An exposed β-strand edge next to a hydrophobic patch asks two things of a binder: hydrogen-bond partners for the backbone, and nonpolar side chains shaped to cover the patch. That is the problem at this site on bacterial glycine--tRNA ligase subunit beta, and the starting design is an 89-residue minibinder. All structures and binding changes here are computed predictions, not measurements.

Target sequence: MSAKDFLVELGTEELPPKALNSLGEAFLSGIEKGLKAAGLSYAAARFYAAPRRLAMLVEQLAVQQPDRTVNLDGPPLQAAFDASGNPTQAALGFAKKCGVDLQQIDKSGPKLRFSQTIAG

Starting binder: QNKSVEDIAEELIVELIAKIILALGLKSADLQFIPVPKEKDVFRYRFPLKSKIKKLPLYVSSDQKKEIEKMNNLIKKVFKKYGIKFLNQ

Predicted complex (target, then binder):
Amino acid sequence: MSAKDFLVELGTEELPPKALNSLGEAFLSGIEKGLKAAGLSYAAARFYAAPRRLAMLVEQLAVQQPDRTVNLDGPPLQAAFDASGNPTQAALGFAKKCGVDLQQIDKSGPKLRFSQTIAG
Amino acid sequence: QNKSVEDIAEELIVELIAKIILALGLKSADLQFIPVPKEKDVFRYRFPLKSKIKKLPLYVSSDQKKEIEKMNNLIKKVFKKYGIKFLNQ
Repeated sequence: MSAKDFLVELGTEELPPKALNSLGEAFLSGIEKGLKAAGLSYAAARFYAAPRRLAMLVEQLAVQQPDRTVNLDGPPLQAAFDASGNPTQAALGFAKKCGVDLQQIDKSGPKLRFSQTIAG
Repeated sequence: QNKSVEDIAEELIVELIAKIILALGLKSADLQFIPVPKEKDVFRYRFPLKSKIKKLPLYVSSDQKKEIEKMNNLIKKVFKKYGIKFLNQ
């Protein structure tokens, strides 16, 4: 599972001193509610408030998305293989771009296609 | 539904900043986004908020221009949603 820290800094003109903590708490609460509503987990959240600065840190925000299939289309078959059936530079370049061997690329349709399931 | 976690977080950030602007009693403000060098394990966002404008020129790469344009479009959308005007508008 991949996770990153999430840091937001809002630079302001002089904030009312009596409002510093309440503004910081509102900023933090809003982020936490929004992340939870989006189904995103995190380890901890903190706010920081100063006369000209509000900041919020979310620790270890999960960067996962639901599993999905991503289709990448490459060159047409006519351009991917020569008359002898050998792969062209277009086919080899597409495979290299996808990070796989050409044998792992779908040749059944009108274009080369690489399908990948991206884990959430 | 194909939004990245980064896209979701950016939308949340800008909406919450708009709510803070309203909570401060402001009807107009400029919200800037300053591109931050990418770090491996951190999403980092810097937003100067100005109620009295002083623009500073930024010299940025073409990729930073695209990032700024994306964020500025989001800011415009959210400010319209919450009825916040840009300064001198």

The binder's first helix lays V5, I8, A9, L12, I13, L16, I17, I20 and L24 across a target surface that includes F6, L10, F27, I31 and L35. Binder residues 41 to 49, mostly its second strand, pair with the target strand running from D5 to G11. Each trial modifies the best design so far, which I call the parent sequence.

Trial 1 is A23S+K40R. The binder's helical A23 grazes target L23, and its loop residue K40 grazes target K4. Binding is predicted to hold steady, so the parent sequence stays. Both replacements remain just as peripheral, which probably explains the indifference.

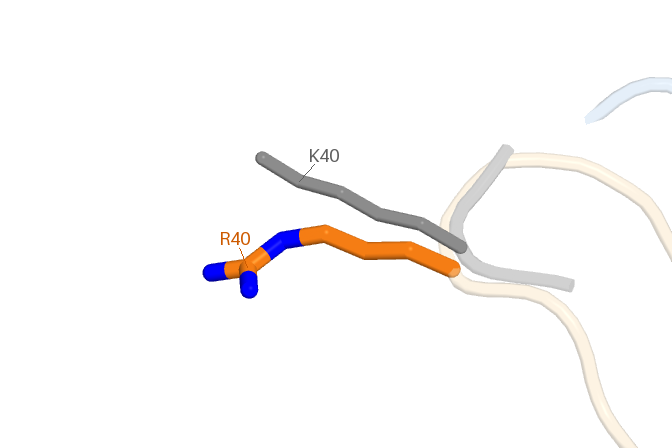
K40R with the old binder laid onto the new pose, old side chain gray and new orange; target residues, blue in close-ups, are too distant to appear. Dashes in these pictures mark polar contacts in a single prediction; the text counts only contacts that most of the models share.

Trial 2 takes K40R alone, again changing the lysine that skims target K4. The modelled complex is likely about as tight as with the parent sequence. R40 gains a hydrogen bond to K4 involving backbone, while binder I20 loses touch with target L54. The mutation is not kept.

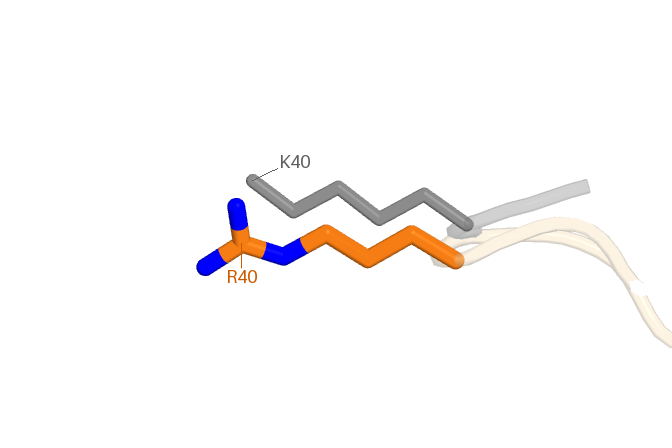
K40R, with no target residue near enough to draw.

Trial 3 is K40R+R44L, adding a change at a strand arginine that rests on target L7. Predicted affinity is essentially unchanged, and neither mutation is retained. R40 again bonds to target K4, and L44 still meets L7. Leucine can presumably stand in for the hydrocarbon stem of arginine.

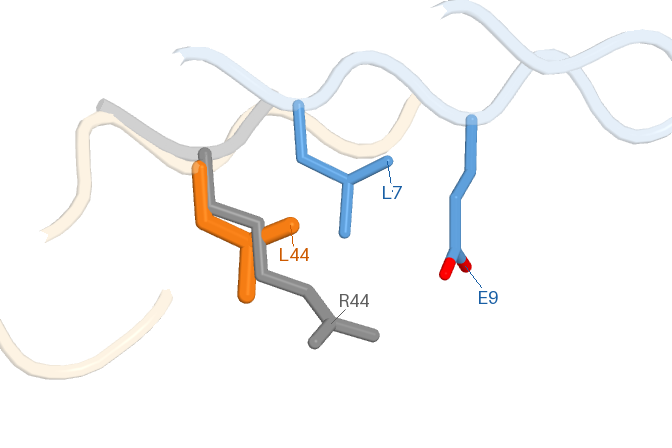
R44L beside target L7 and E9.

Trial 4 is N2S+A9L. Binder N2 lies in a loop with no lasting target contact, and helical A9 sits against target F6. Binding is predicted to improve, and this becomes the parent sequence. S2 stays off the target, whereas L9 reaches both F6 and L61. Binder F43 also gains target L61, though V5 loses it and I20 and Y45 each shed some packing. Better filling of a hydrophobic gap is plausible, but neither mutation is tested alone.

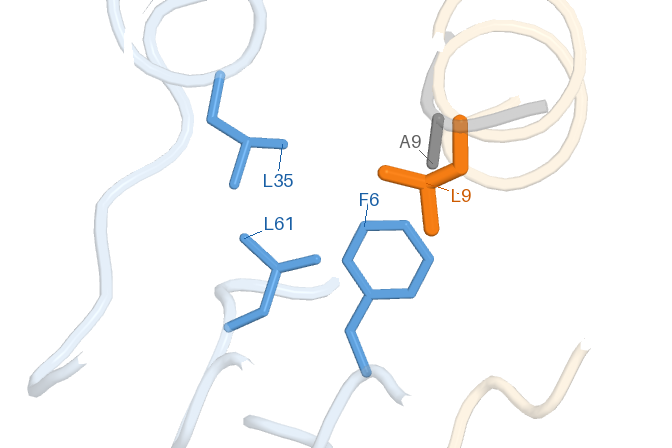
A9L among target F6, L35 and L61.

Trial 5 is I20L+F47N. Helical I20 leans on target F27, and strand residue F47 pairs its backbone with target E9 and G11. The modelled complex is likely far looser, so the pair is dropped. L20 keeps F27, but the binder shifts: N47 now touches target L10, and both it and binder L49 lose their backbone pairing with G11. The strand looks disturbed, though either mutation could contribute.

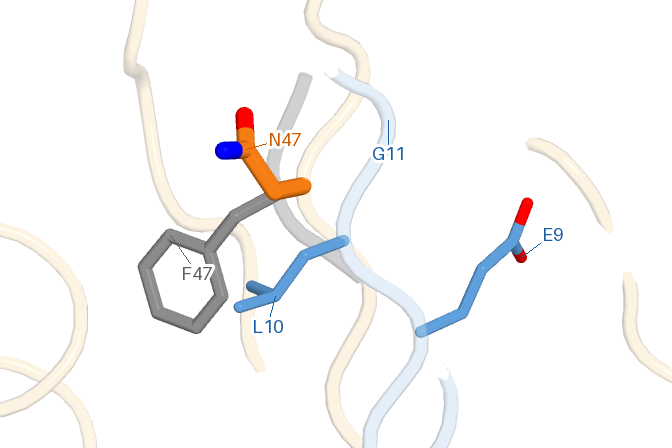
F47N with target E9, L10 and G11.

Trial 6, Y45M, replaces a strand tyrosine that lies against target F6 and pairs with the backbone of L7 and E9. Computed affinity is about the same, and the parent sequence stands. M45 preserves these interactions, suggesting that neither the ring nor the hydroxyl is essential.

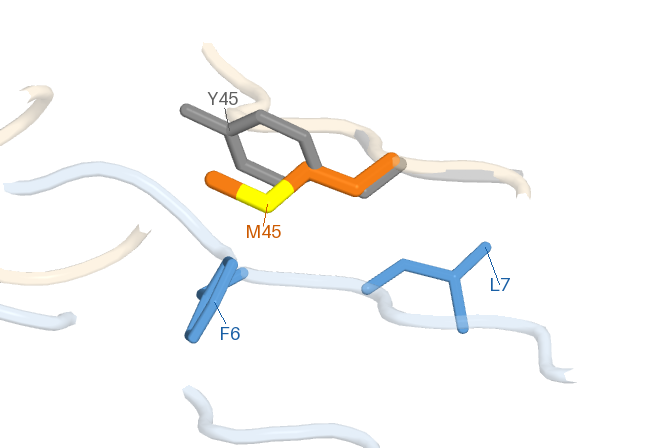
Y45M next to target F6 and L7.

Trial 7 is L12Y+K40E. Helical L12 nestles against target I31, G34 and L35, while K40 only brushes target K4. Binding is expected to hold steady, and the pair is not adopted. Y12 gives up I31 and L35 but hydrogen-bonds to the G34 backbone, possibly an even trade. E40 stays marginal despite the charge reversal, and binder E39 picks up a hydrogen bond to K4.

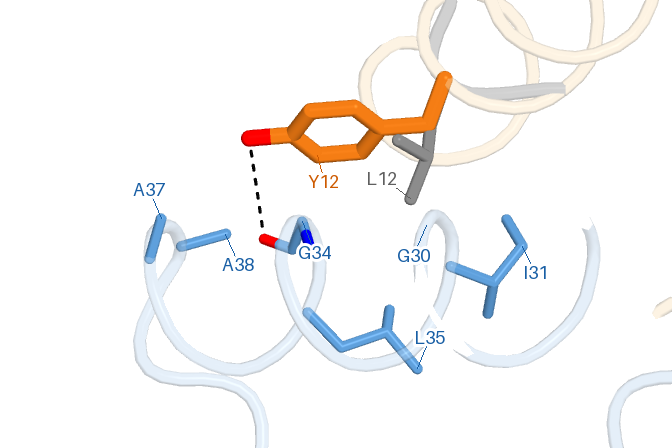
L12Y with target G30, I31, G34, L35, A37 and A38.

Trial 8 is F43L. This strand phenylalanine contacts target K4, F6, L61 and V63, and its backbone pairs with D5 and L7. The predicted complex is likely no tighter or looser, so F43 stays. L43 holds the pairing, K4 and F6 but falls short of L61 and V63, so that extra reach seems dispensable.

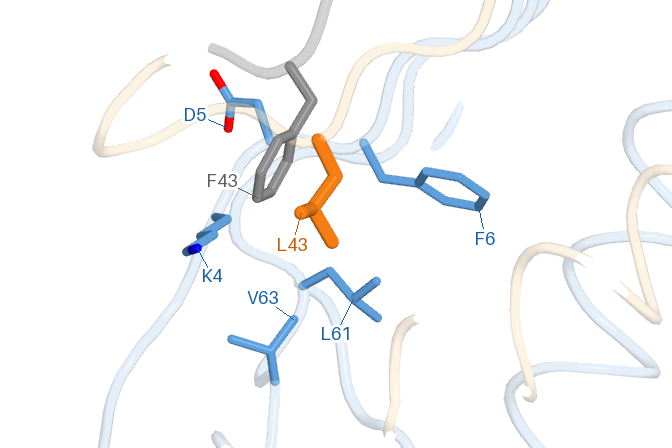
F43L amid target K4, D5, F6, L61 and V63.

Trial 9, F43M, replaces the same ring spanning target K4, F6, L61 and V63. Predicted affinity is effectively unchanged, leaving the parent sequence in place. Flexible M43 reproduces the ring's contacts and the pairing. Taken with leucine, this suggests that a sizeable nonpolar side chain is enough here.

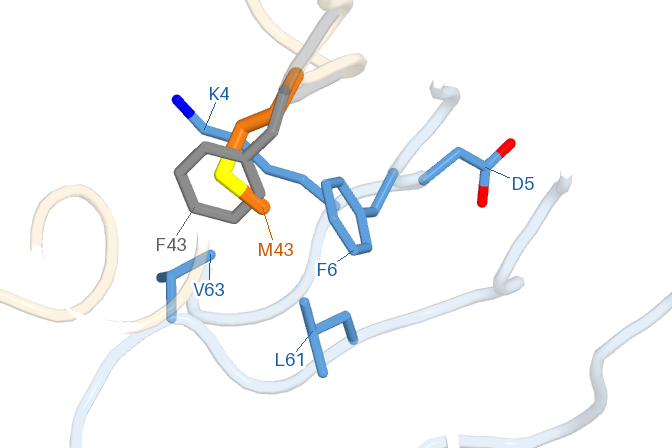
F43M with target K4, D5, F6, L61 and V63.

Trial 10 is F47N+S51A. F47 pairs with target E9 and G11, and loop residue S51 hydrogen-bonds to target E13. Binding is predicted to deteriorate sharply, and the variant is discarded. The binder moves, N47 swaps its backbone pairing with G11 for a side-chain bond, and A51 has no hydroxyl to offer E13. The salt bridge to E9 passes from binder R46 to R44. F47N is shared with trial 5, which makes it a suspect without isolating it.

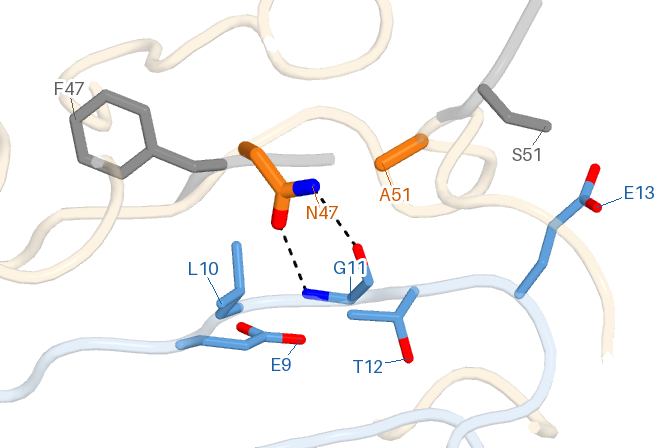
F47N+S51A along target E9, L10, G11, T12 and E13.

Trial 11, R44G, removes a strand side chain that in this parent sequence only skims target L7. The modelled complex is likely looser, so R44 stays. G44 lies just within reach of target F6 and L7, and the scattered packing changes elsewhere offer no clear explanation. Since leucine is tolerated here, the likelier cost is glycine's flexibility and poor strand propensity rather than the lost charge.

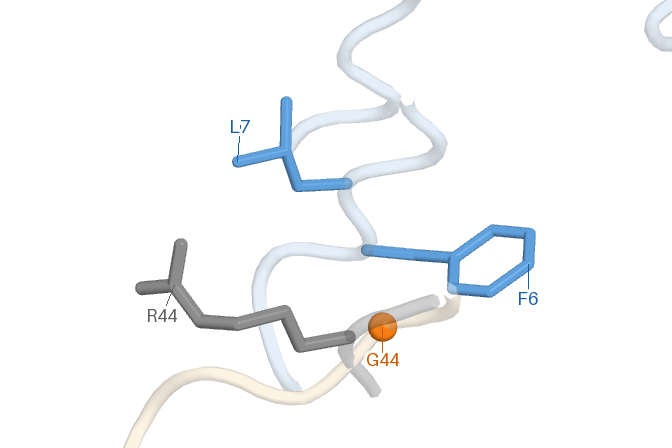
R44G near target F6 and L7.

Trial 12 is Q1M+L31K. Terminal Q1 has no persistent target contact, and L31, in the binder's first strand, lightly touches target L10. Predicted affinity is greatly reduced, and the pair is rejected. Neither new residue engages the target, yet the binder repositions, its L24 leaves target P16, and its R46 approaches the like-charged target R53. Lysine may disrupt the binder's own hydrophobic packing, though the two mutations are not separated.

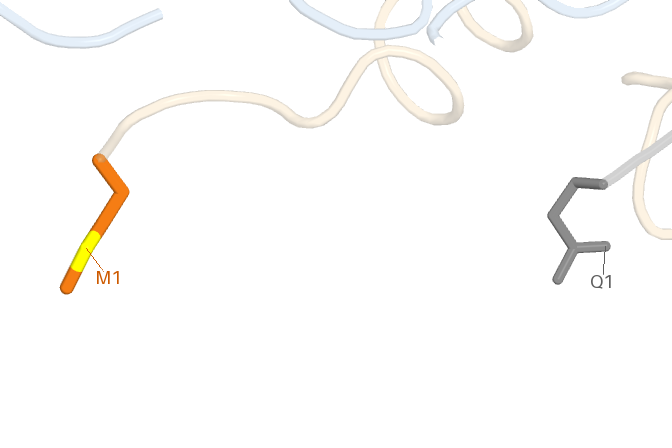
Q1M with the old binder laid onto the new pose and no target residue close enough to show.

Trial 13 is F47R alone, at the strand position paired with target E9 and G11. Binding is predicted to deteriorate severely, so F47 remains. The variant cannot be placed reliably on the target, leaving no contacts to interpret. A long, charged side chain may be unable to fill the ring's structural role.

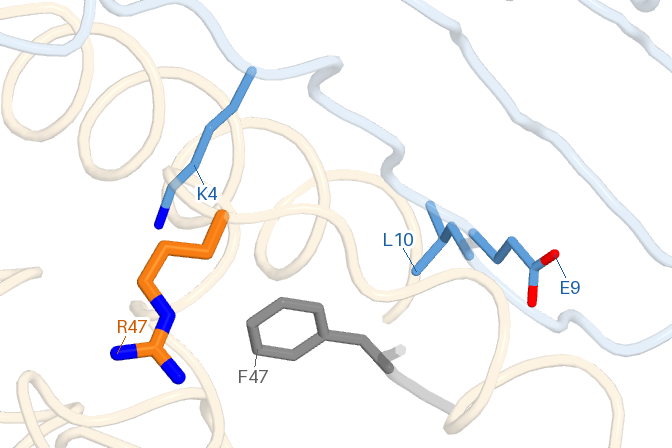
F47R laid onto the earlier design's pose, with target K4, E9 and L10.

Trial 14, K50Y, changes a lysine at the end of the pairing strand that makes only glancing contact with target T12 and E13. The modelled complex is likely tighter, and this becomes the parent sequence. Y50 settles against E13. Lysine might seem the natural partner for glutamate, but it forms no salt bridge here, and a broad ring probably supplies more useful contact surface.

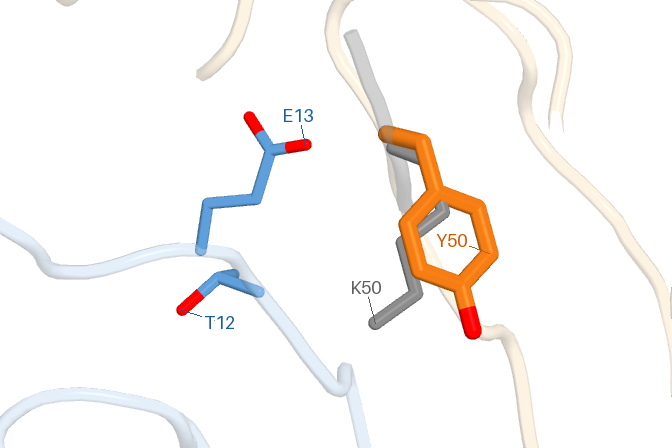
K50Y beside target T12 and E13.

Trial 15 is L16V+F47E. Helical L16 covers target F27, G30 and I31, and F47 pairs with target E9 and G11. Computed affinity is greatly reduced, and neither mutation is kept. V16 retains its neighbors, but E47 disengages, the binder shifts, and pairing is also lost between binder D41 and target D5 and between binder Y45 and target E9. A negative charge near E9 could be responsible, although the smaller valine may contribute.

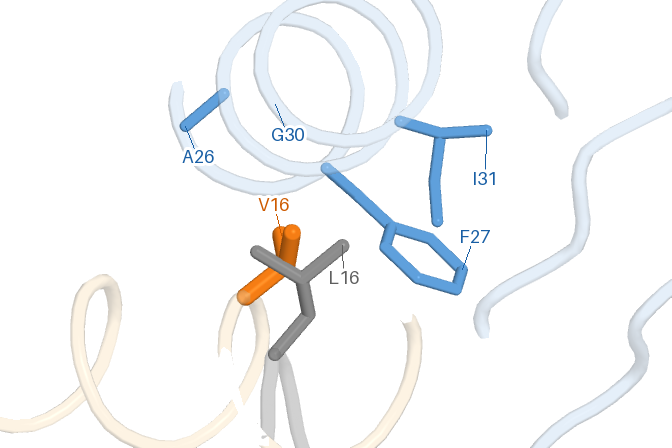
L16V facing target A26, F27, G30 and I31.

Trial 16, F47S, puts a small polar residue at the position paired with target E9 and G11. Binding is predicted to deteriorate, and the parent sequence stays. S47 keeps that pairing, so the contacts do not explain the loss. Every polar or charged replacement tried here accompanies a decline, so I infer that the ring's hydrophobic bulk helps hold the strand in place.

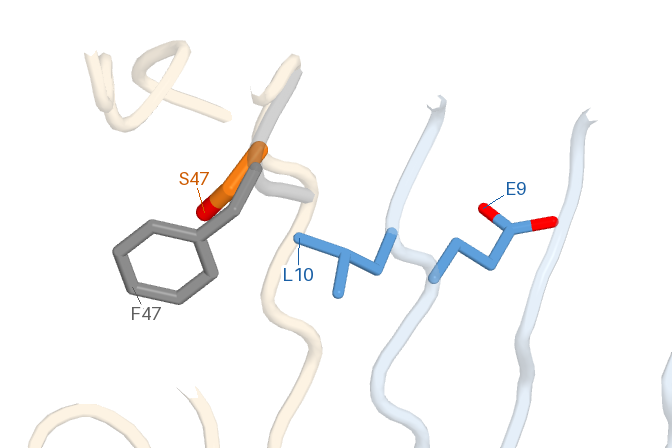
F47S with target E9 and L10.

Trial 17 is V42Y+P48N, both in the pairing strand, where V42 rests on target D5 and P48 grazes target G11. The predicted complex is likely about as tight as before, and the pair is not carried forward. Y42 still meets D5, and N48 remains peripheral. Binder L49 trades target L10 for T12 and binder K52 engages target E13, apparently without net benefit.

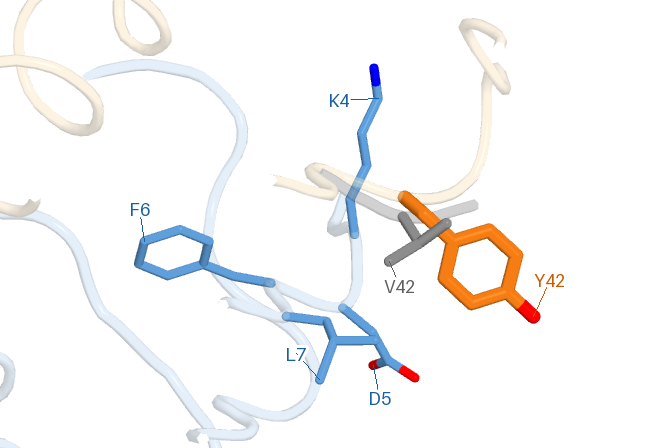
V42Y alongside target K4, D5, F6 and L7.

Trial 18 is R44L+Y45F. R44 lies against target L7, while Y45 contacts target F6 and pairs with L7 and E9. Expected affinity is about unchanged, so the parent sequence stands. L44 and F45 keep all of this, consistent with both positions relying on backbone geometry and nonpolar surface more than on their polar tips.

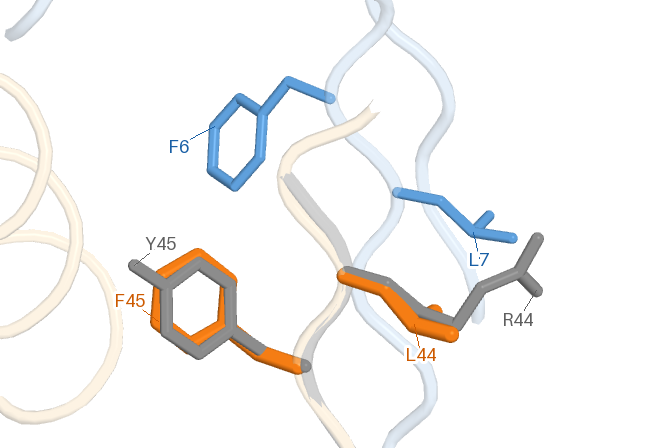
R44L+Y45F with target F6 and L7.

Trial 19, L49Y, enlarges a strand leucine that fits against target L10 and pairs with G11. Binding is predicted to deteriorate, and L49 is retained. Y49 keeps the pairing but lies on G11 instead of L10, and binder S51 loses its backbone hydrogen bond to target E13. The ring probably fits poorly in leucine's space and nudges the following loop.

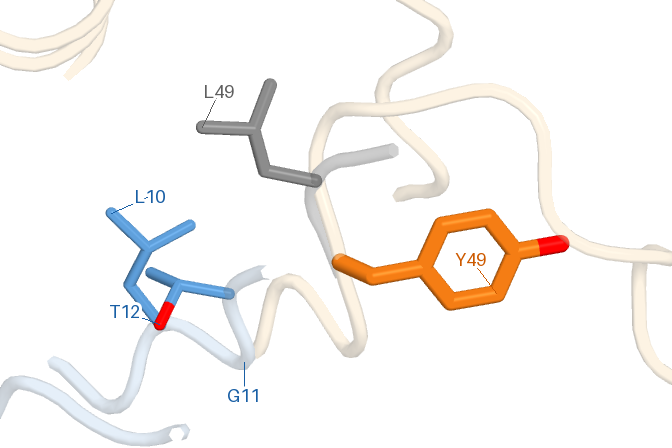
L49Y near target L10, G11 and T12.

The best design overall comes from trial 14 and carries N2S+A9L+K50Y. It is predicted to bind far better than the starting binder, with a confidently modelled interface.

Final binder: QSKSVEDILEELIVELIAKIILALGLKSADLQFIPVPKEKDVFRYRFPLYSKIKKLPLYVSSDQKKEIEKMNNLIKKVFKKYGIKFLNQ

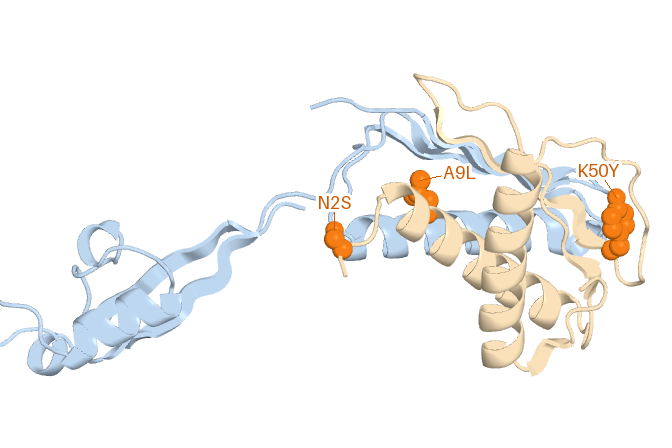
The whole final complex, target pale blue and binder pale orange, with side chains that differ from the start as orange spheres.

For this target, the predictions favor a binder that extends the sheet and covers the adjoining patch with a nonpolar helix face. Binder positions 41, 43, 45, 47 and 49 supply the backbone pairing, supported by a salt bridge from R46 to target E9 and hydrogen bonding from S51 to target E13. On the helix, positions 5, 8, 9, 12, 13, 16, 17, 20 and 24 carry aliphatic side chains. Leucine at 9 reaches target F6 and L61, although its predicted benefit is seen only together with N2S.

Along the binder strand, the predictions favor phenylalanine at 47, leucine at 49 and tyrosine at 50. There is more freedom at 43 (phenylalanine, leucine or methionine), 44 (arginine or leucine) and 45 (tyrosine, phenylalanine or methionine), and charge at loop position 40 seems to matter little. They argue against polar or charged residues at 47, tyrosine at 49, glycine at 44 and, less certainly, lysine at 31. A side chain that hardly meets the target may still be holding the binding strand in shape.